The target is a MoaD/ThiS family protein from Candidatus Bathyarchaeota archaeon.

Target sequence: MNIELELLGALARIAGSRSIRIEVADNATVRDVLSMVRGMQRGIEEYIVLSENRVSNVIVLVDGRDIGVLDGVETKLRDGSKVTLIPVVHGG

Starting antibody Fv, with heavy (HC) and light (LC) chains each numbered sequentially: VH: QVQLVQSGAEVKKPGSSVKVSCKASGYTSPYGLVNWVRQAPGQGLEWMGEIFLPVGDTTYNEKFKAKATITADKSTSTAYMELSSLRSEDTAVYYCARVEYTGLIYSEYWGQGTTVTVSS VL: DIQMTQSPSSLSASVGDRVTITCRASQDVGKYLNWYQQKPGKAPKLLIYFASSLESGVPSRFSGSGSGTDFTFTISSLQPEDIATYFCQQWKYFPLTFGGGTKVEIK

Modelled complex:
């Protein structure tokens, strides 16, 4: 399935684009997308710190809703979901 | 309701610098960014760069990277753009535009513009 | 840099006419395209964001459509207060880029 990854702040600058289409497995979660994004470009991983049940340094929205009011990093995605990443600390 | 007020018009000599301010008033989102856009006389609009307010990160149009320095002061809700080594071709109206976007709601507010005139 | 080719560069129409302006991006910008109105001596005003979403307080005679590379802006019934220059802008890629503008006049 295809996910729209929307990037704000320095994430957009590092990626060169405010939006990237990502192809993921049909049962993918937010965690799966964040893991893939951390591997996409050097410098992005500083903004995305994953643990077993949360993510740090970035606010994550699914279709405009904070994952904190959903299932956190285990939030399930669907085809055409928009995942927005808002950095809240400097990575570096 | 957000309002942006920019500093007043400036007349400058070549080689000098100018610092334009853009003060936001009203209720603002913590996830805003400020764009700077210039318009030379009789010309279109050019994006100069942005500052992402949550962390203060800046992104510049390469064309203006050596000319402009964009900063912000969160305590006063004011963004700044300093233009250095002014030349006559820097004569333009300079706008700030504040975008508040959190992946769902998009709001955009423009300052009134600051005319910078560079003359010998 | 993404080139935004806007057509026409100017037009003249009568009050009540349907006005159509096009904007073409040199690369796929998805729906990350805005339309602005600018009157002489004034700041640009956002009319349409995300290609087709009408900004709050903007009259419904204004509309936008398209995605990817080809975008259309329409004034369904031109009013005297719509005399202005209209700009498209893409905001998917850096640097953000504007179209050259379309000057709309009443004949």
């Amino acid at each position: 399935m295809n996910i729209e990854l929307e990037l704000l702040g320095a994430l957009a600058r590092i990626a060169g684009s405010r939006s990237i289409r990502i192809e993921v497995a049909d049962n993918a979660t937010v965690r799966d997308v964040l893991s893939m994004v951390r591997g996409m470009q050097r410098g992005i991983e500083e903004y995305i710190v994953l643990s077993e049940n949360r993510v740090s340094n970035v606010i994550v929205l699914v279709d405009g809703r904070d994952i904190g009011v959903l299932d956190g990093v285990e939030t399930k995605l669907r085809d055409g979901s928009k995942v927005t990443l808002i950095p809240v600390v400097h990575g570096g | 309701q957000v309002q942006l007020v920019q500093s007043g018009a400036e007349v400058k000599k070549p080689g000098s610098s100018v610092k334009v301010s853009c003060k936001a008033s009203g209720y603002t989102s913590p996830y805003g960014l400020v764009n700077w856009v210039r318009q030379a006389p009789g010309q279109g609009l050019e994006w100069m760069g942005e500052i992402f307010l949550p962390v203060g990160d800046t992104t510049y149009n390469e064309k203006f990277k050596a000319k402009a320095t964009i900063t912000a002061d969160k305590s006063t809700s004011t963004a700044y753009m300093e233009l250095s080594s002014l030349r006559s071709e820097d004569t333009a109206v300079y706008y700030c535009a504040r975008v508040e976007y959190t992946g769902l709601i998009y709001s955009e507010y423009w300052g009134q513009g600051t005319t910078v005139t560079v003359s010998s | 840099d993404i080139q935004m080719t806007q057509s026409p560069s100017s037009l003249s129409a009568s009050v009540g006419d349907r006005v159509t302006i096009t904007c073409r991006a040199s690369q796929d910008v998805g729906k990350y395209l805005n339309w602005y109105q600018q009157k002489p001596g004034k700041a640009p005003k956002l009319l349409i964001y995300f290609a087709s979403s009408l900004e709050s307080g903007v009259p419904s005679r204004f509309s936008g459509s398209g995605s990817g590379t080809d975008f259309t802006f329409t004034i369904s019934s031109l009013q005297p207060e719509d005399i202005a220059t209209y700009f498209c802008q893409q905001w998917k890629y850096f640097p953000l880029t504007f179209g050259g503008g379309t000057k709309v006049e009443i004949k």

All structures and outcomes below are model predictions, and none has been checked by experiment.

## Variant 1: HC 103, LC 94

HC Gly103→Ser / LC Phe94→Leu ranks far lower than the starting design. In that design, Phe94 of CDR-L3 packs against target Ala12, Arg13 and Arg18, while Gly103 of CDR-H3 grazes target Glu6, Leu61, Gly64, Lys82 and Thr84. The variant cannot be placed reliably on the target. Serine may crowd a tight spot, or leucine may cover less surface than the ring.

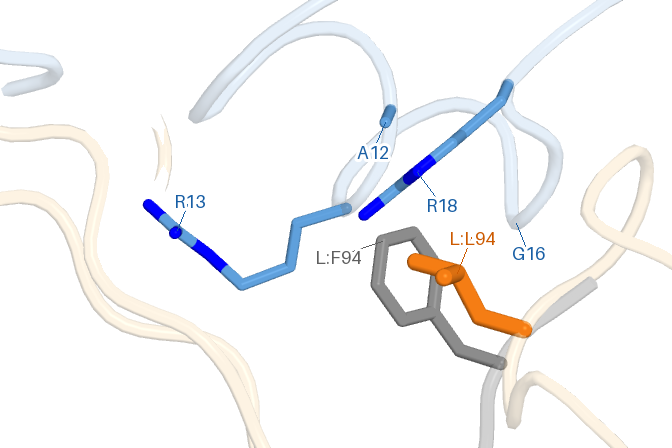
LC Phe94→Leu near target Ala12, Arg13, Gly16 and Arg18, with the old side chain gray, the new one orange and the target's residues blue. Here and below, any dashes link polar atoms that lie close in one sampled model; the discussion ignores those that don't recur across predictions.

## Variant 2: HC 33, LC 94

HC Leu33→Tyr / LC Phe94→Tyr outperforms the start in silico and becomes the parent sequence. Leu33 in CDR-H1 has no lasting contact, whereas tyrosine reaches target Leu8 and Arg18 and hydrogen-bonds to the Gly9 backbone. Tyr94 keeps the phenylalanine's packing and adds a hydrogen bond to target Arg18. HC Asp57 also gains one to target His90. Each new tyrosine combines a flat packing surface with a polar tip, and either could account for the gain.

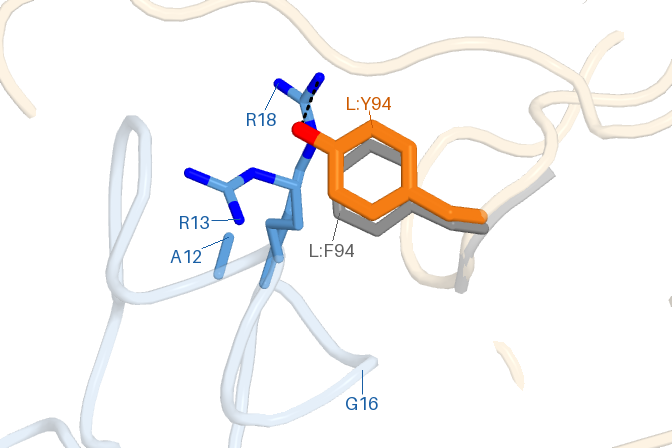
LC Phe94→Tyr beside target Ala12, Arg13, Gly16 and Arg18.

## Variant 3: HC 59, LC 32

HC Thr59→Tyr / LC Tyr32→Leu ranks lower than the parent sequence. Position 59 in CDR-H2 rests on target Arg13 with either side chain. In CDR-L1, leucine still touches target Ser19 but cannot make the hydrogen bonds of Tyr32 to Glu4 and Glu6. HC Tyr101 also loses its bond to target Lys82. A weakened polar network is the likeliest cost.

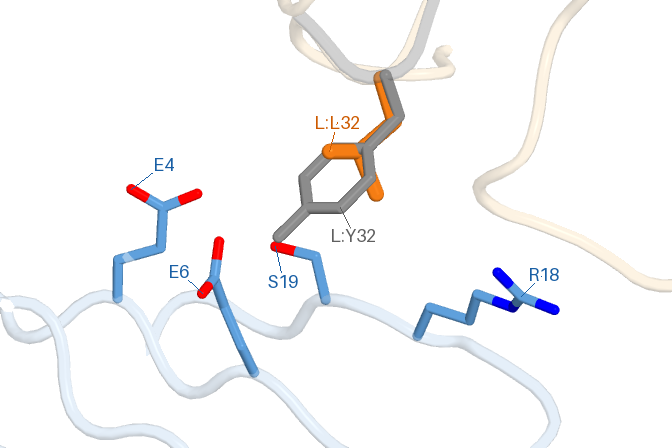
LC Tyr32→Leu with target Glu4, Glu6, Arg18 and Ser19.

## Variant 4: HC 52, LC 32

HC Phe52→Leu / LC Tyr32→Arg is predicted to bind much more weakly. Arg32 replaces the tyrosine's hydrogen bonds with salt bridges to target Glu4 and Glu6, and also bonds to Ser19. Leu52 in CDR-H2 keeps target Leu8 and Pro87 but leaves Gly9, and the bond from HC Asp57 to target His90 disappears. Exposed salt bridges compete with water and may not repay the lost packing.

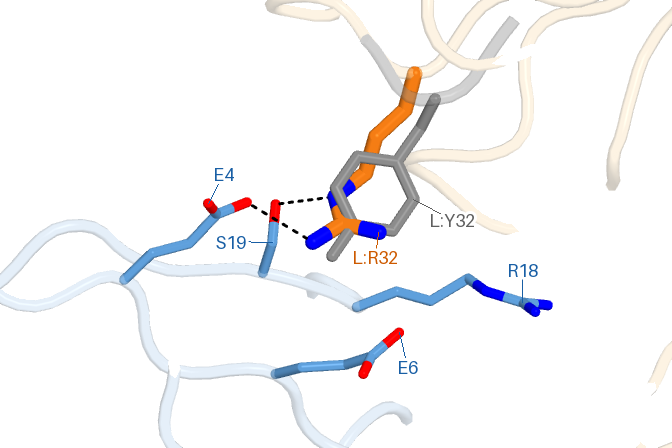
LC Tyr32→Arg with target Glu4, Glu6, Arg18 and Ser19.

## Variant 5: HC 52, LC 94

HC Phe52→Lys / LC Tyr94→Phe underperforms badly in silico, and no dependable complex emerges. Phe94 lacks the hydroxyl for bonding to target Arg18, but the starting design docks with it. Suspicion therefore falls on Lys52, which puts a charge where a ring lay on nonpolar target Leu8, Gly9 and Pro87.

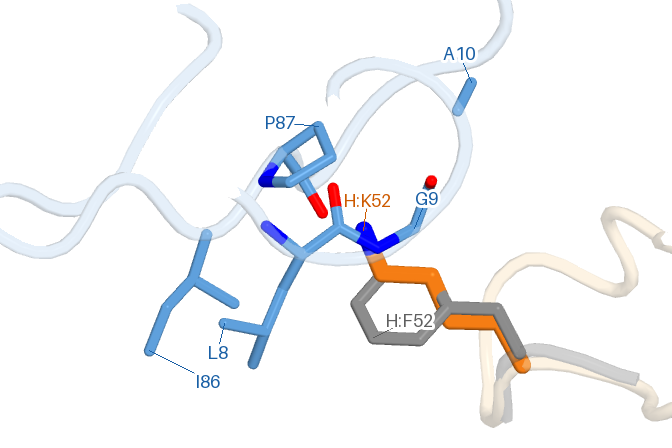
HC Phe52→Lys, laid onto the earlier design's pose, with target Leu8, Gly9, Ala10, Ile86 and Pro87.

## Variant 6: HC 31 and 50

HC Tyr31→Trp / HC Glu50→Arg is far inferior by the score. In the parent sequence, Tyr31 of CDR-H1 lies on target Ile59 and Ile86, and Glu50 of CDR-H2 forms a salt bridge with target Arg18. The variant's placement is uncertain. Reversing the charge probably repels Arg18, although the larger tryptophan could also fit poorly.

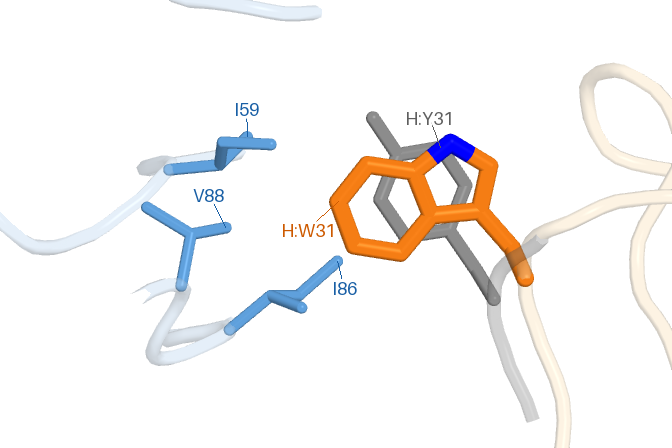
HC Tyr31→Trp, laid onto the earlier design's pose, with target Ile59, Ile86 and Val88.

## Variant 7: HC 101 and 103

HC Tyr101→Phe / HC Gly103→Phe is expected to hurt severely, and the model finds no convincing arrangement for it. These CDR-H3 mutations remove the hydroxyl of Tyr101, which bonds to target Glu6 and Lys82, and add bulk where the Gly103 backbone also bonds to Lys82. Lost polar pairing and crowding are both plausible causes.

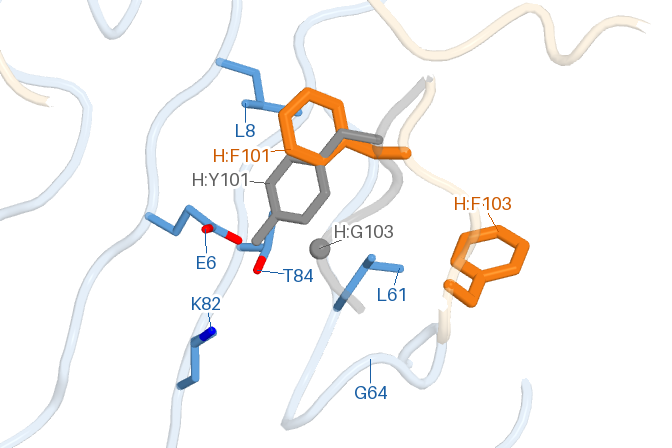
HC Tyr101→Phe / HC Gly103→Phe with target Glu6, Leu8, Leu61, Gly64, Lys82 and Thr84.

## Variant 8: HC 101, LC 32

HC Tyr101→Ser / LC Tyr32→Phe ranks far below the parent sequence and has no trustworthy binding mode. The original tyrosines converge on target Glu6, with Tyr101 also bonding to Lys82 and Tyr32 to Glu4. Serine keeps a hydroxyl without the reach, and phenylalanine keeps the ring without the hydroxyl. This charged patch seems to need both features.

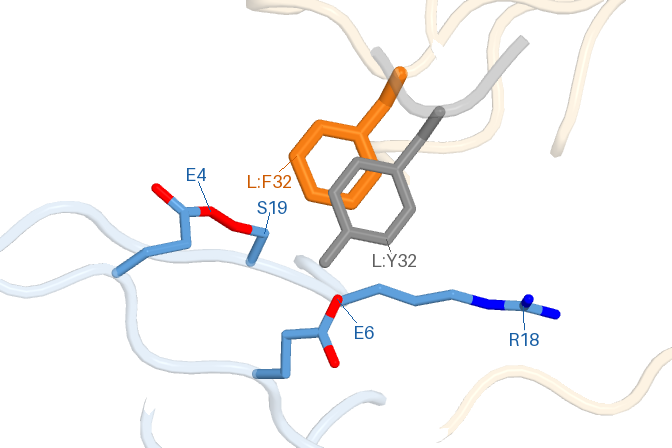
LC Tyr32→Phe with target Glu4, Glu6, Arg18 and Ser19.

## Variant 9: HC 33, LC 94

With HC Tyr33→Asn / LC Tyr94→Leu, predicted binding is much weaker. Asn33 gives up target Leu8 and Gly9 and only brushes Arg18. Leu94 keeps target Ala12 and gains a backbone hydrogen bond with Gly16, but loses Arg13 and Arg18. LC Leu96 now meets target Arg18, while LC Trp91 stops packing on it. Stripping the aromatic rings from around this arginine probably outweighs the new contacts.

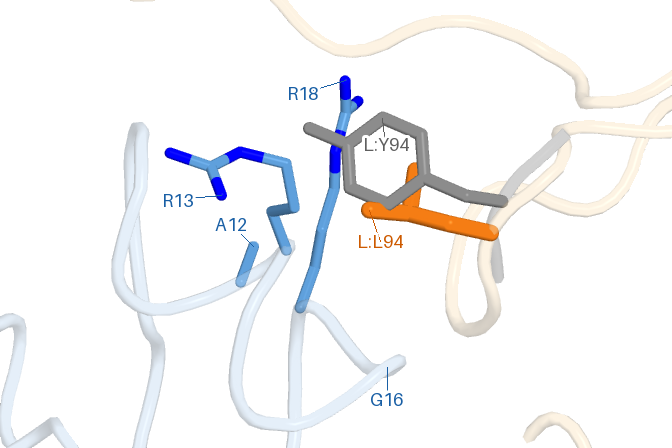
LC Tyr94→Leu beside target Ala12, Arg13, Gly16 and Arg18.

## Variant 10: HC 33 and 55

HC Tyr33→Glu / HC Val55→Ser underperforms the parent sequence in silico. Glu33 forms a salt bridge with target Arg18 but abandons Leu8 and Gly9. Ser55 in CDR-H2 stays against target Val88 and Val89, losing the valine's packing and backbone bond with His90. The added charge pair apparently fails to make up for the smaller, more polar contact surface.

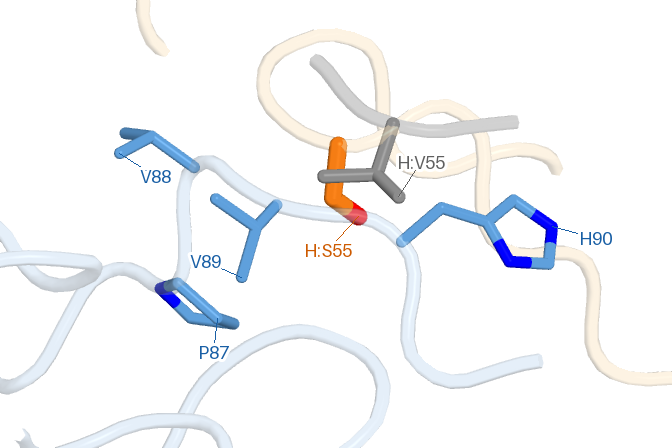
HC Val55→Ser with target Pro87, Val88, Val89 and His90.

## Variant 11: LC 32 and 50

LC Tyr32→Ile / LC Phe50→Gln ranks much lower, with no reliable docking. Phe50 in CDR-L2 only skims target Glu6, whereas Tyr32 hydrogen-bonds to target Glu4 and Glu6, which an isoleucine side chain cannot do. That makes position 32 the stronger suspect, though Phe50 might support neighboring binder residues.

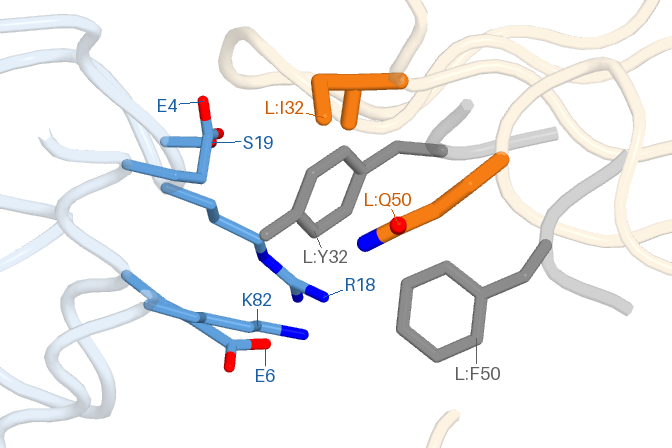
LC Tyr32→Ile / LC Phe50→Gln with target Glu4, Glu6, Arg18, Ser19 and Lys82.

## Variant 12: HC 102, LC 93

HC Thr102→Val / LC Tyr93→Asn ranks about level with the parent sequence, which is kept. Valine loses only the threonine's faint contact with target Leu61. In CDR-L3, Asn93 trades packing on target Ser17 for a hydrogen bond to it, and LC Lys92 and Tyr94 gain backbone bonds to target Ser17 and Gly16, respectively. This polar edge appears to accept either kind of contact.

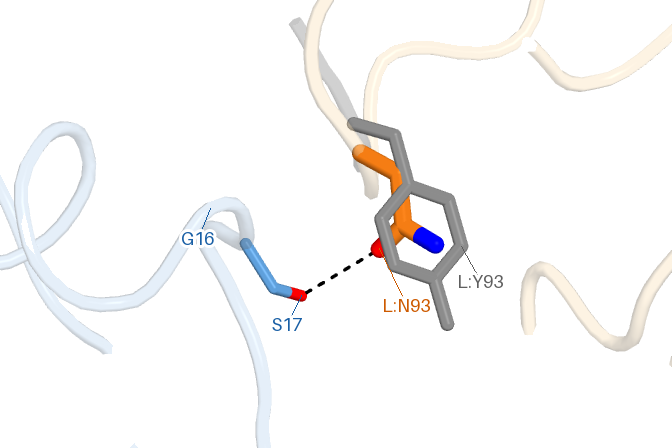
LC Tyr93→Asn beside target Gly16 and Ser17.

## Variant 13: LC 93 and 94

LC Tyr93→Leu / LC Tyr94→His is inferior by the score. Leu93 sits against target Ser17 as the tyrosine does. His94 preserves the hydrogen bond to target Arg18 but loses the packing on Ala12, Arg13 and Arg18. HC Tyr33 gains its own bond to that arginine, yet the result suggests that surface coverage matters more at position 94 than hydrogen bonding.

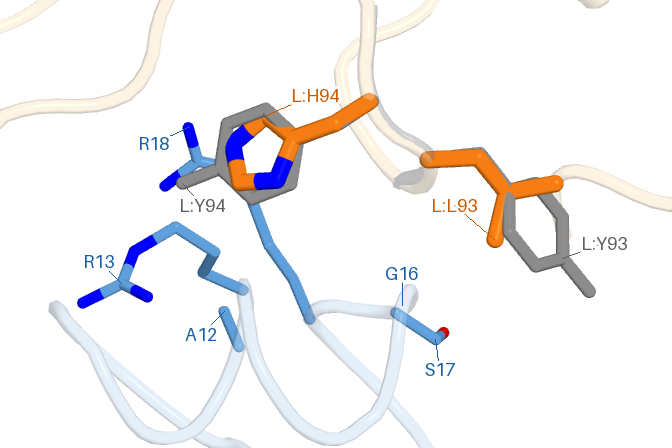
LC Tyr93→Leu / LC Tyr94→His with target Ala12, Arg13, Gly16, Ser17 and Arg18.

## Variant 14: HC 33 and 50

HC Tyr33→Leu / HC Glu50→Pro is expected to hurt greatly, and its position on the target is unresolved. Leucine removes the tyrosine that contacts target Leu8, Gly9 and Arg18, but the starting design tolerates it. Pro50 is the more probable cause, since it removes the salt bridge with target Arg18 and may distort the binder's backbone.

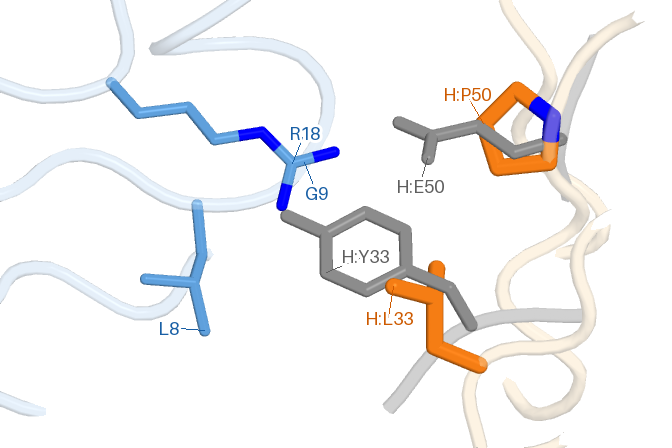
HC Tyr33→Leu / HC Glu50→Pro, laid onto the earlier design's pose, with target Leu8, Gly9 and Arg18.

## Variant 15: LC 94 and 96

LC Tyr94→Phe / LC Leu96→Asp is predicted to bind more tightly and becomes the new parent sequence. Leu96 in CDR-L3 hardly reaches target Arg18, whereas aspartate forms a salt bridge with it. Phe94 gives up the hydrogen bond to Arg18 and the contact with target Arg13, packing instead on Ala12, Gly16 and Arg18. HC Tyr33 no longer packs on the arginine but keeps target Leu8 and Gly9. The gain plausibly comes from adding a charged partner while retaining the rings, although neither mutation is tested alone.

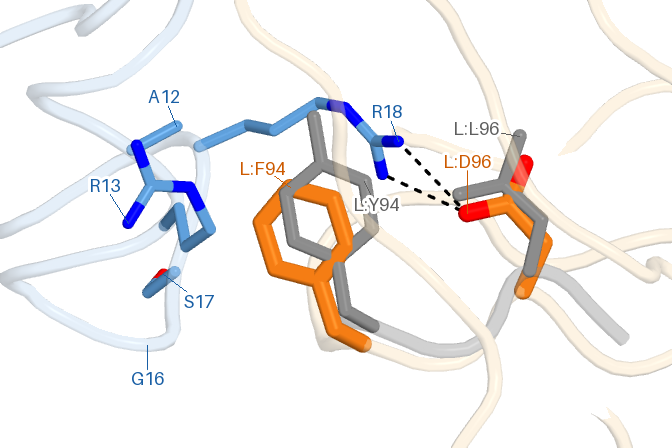
LC Tyr94→Phe / LC Leu96→Asp with target Ala12, Arg13, Gly16, Ser17 and Arg18.

## Variant 16: HC 57, LC 94

HC Asp57→Tyr / LC Phe94→Met ranks far lower than the new parent sequence and yields no credible complex. Asp57 in CDR-H2 normally touches target Ala10 and hydrogen-bonds to His90, a role that a bulky tyrosine may not fill. Flexible methionine may likewise substitute poorly for the flat ring against target Ala12, Gly16 and Arg18.

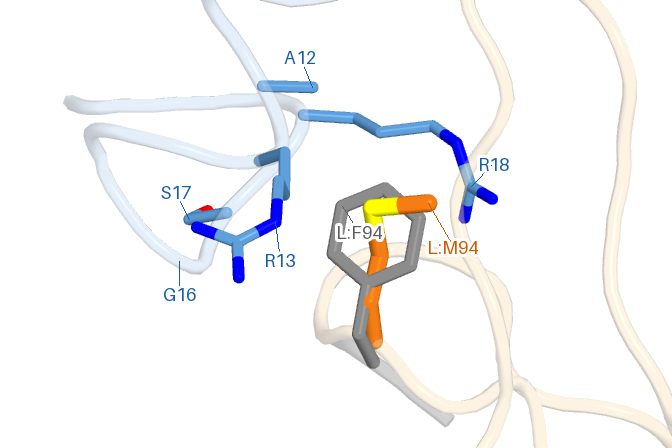
LC Phe94→Met with target Ala12, Arg13, Gly16, Ser17 and Arg18.

## Variant 17: HC 54 and 104

HC Pro54→Phe / HC Leu104→Val leaves the ranking essentially unchanged, so the parent sequence stays. Pro54 in CDR-H2 only grazes target Pro87, while phenylalanine spreads over hydrophobic Ile59, Ile86 and Val88. In CDR-H3, Val104 meets target Asp63 in place of the leucine's slight contact with Gly64. The contacts do not explain why this extra packing brings no benefit.

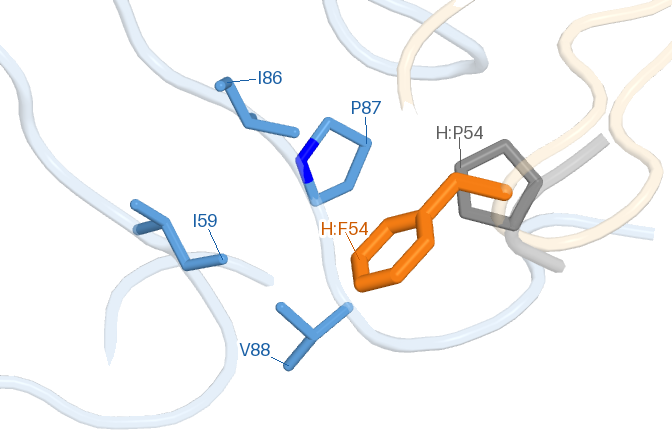
HC Pro54→Phe with target Ile59, Ile86, Pro87 and Val88.

## Variant 18: HC 101, LC 93

HC Tyr101→Asn / LC Tyr93→His underperforms by a wide margin in silico. Asn101 still hydrogen-bonds to target Glu6 but no longer packs on it or reaches Lys82. His93 trades packing on target Ser17 for glancing contacts with Gly16, Ser17 and Arg18. Because position 93 tolerates a change in variant 12, the shorter side chain at 101 is the likelier cause.

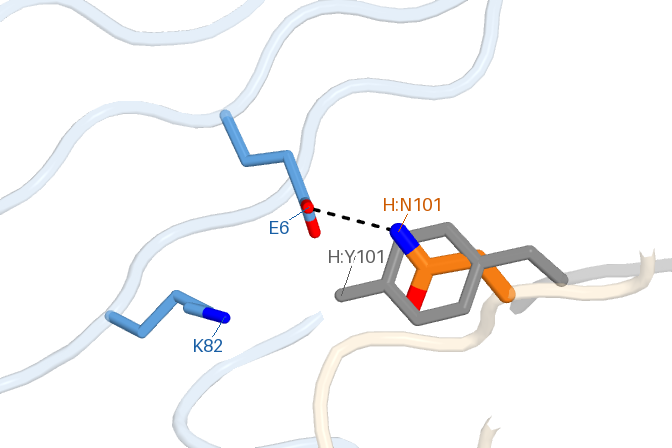
HC Tyr101→Asn with target Glu6 and Lys82.

## Final design

The best design is variant 15, which ranks far higher than the start and has a confidently predicted interface. It carries HC Leu33→Tyr / LC Leu96→Asp, with LC 94 back at its original phenylalanine.

Final sequence: VH: QVQLVQSGAEVKKPGSSVKVSCKASGYTSPYGYVNWVRQAPGQGLEWMGEIFLPVGDTTYNEKFKAKATITADKSTSTAYMELSSLRSEDTAVYYCARVEYTGLIYSEYWGQGTTVTVSS VL: DIQMTQSPSSLSASVGDRVTITCRASQDVGKYLNWYQQKPGKAPKLLIYFASSLESGVPSRFSGSGSGTDFTFTISSLQPEDIATYFCQQWKYFPDTFGGGTKVEIK

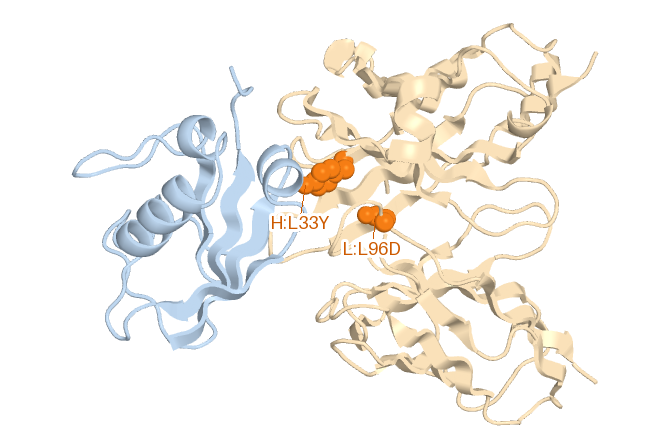
The whole final complex, with the target pale blue, the binder pale orange and side chains that differ from the start as orange spheres.

## What the target wants

The predictions favor surrounding target Arg18 with both acids and rings. HC Glu50 and LC Asp96 supply salt bridges, LC Trp91 and Phe or Tyr at LC 94 supply packing, and the backbones of LC Trp91 and Lys92 add hydrogen bonds.

At target Glu4, Glu6 and Lys82, they favor tyrosines at LC 32 and HC 101, which offer a hydroxyl at the end of a long, rigid side chain. The nonpolar surface around target Leu8, Gly9, Ile59 and Ile86 to Val89 suits HC Tyr31, Tyr33, Phe52 and Val55, with Tyr33 also bonding to the Gly9 backbone and HC Asp57 pairing with nearby His90. LC 93 and HC 54, 102 and 104 appear more permissive.

Every variant has paired mutations, so preferences at single positions remain inferences. With that caution, the predictions argue against removing the acid at HC 50, replacing the aromatics at LC 32, HC 52 or HC 101, putting Leu, Met or His at LC 94, or adding a side chain at HC Gly103. New salt bridges look worthwhile only when the aromatic packing and its hydrogen-bond network largely survive.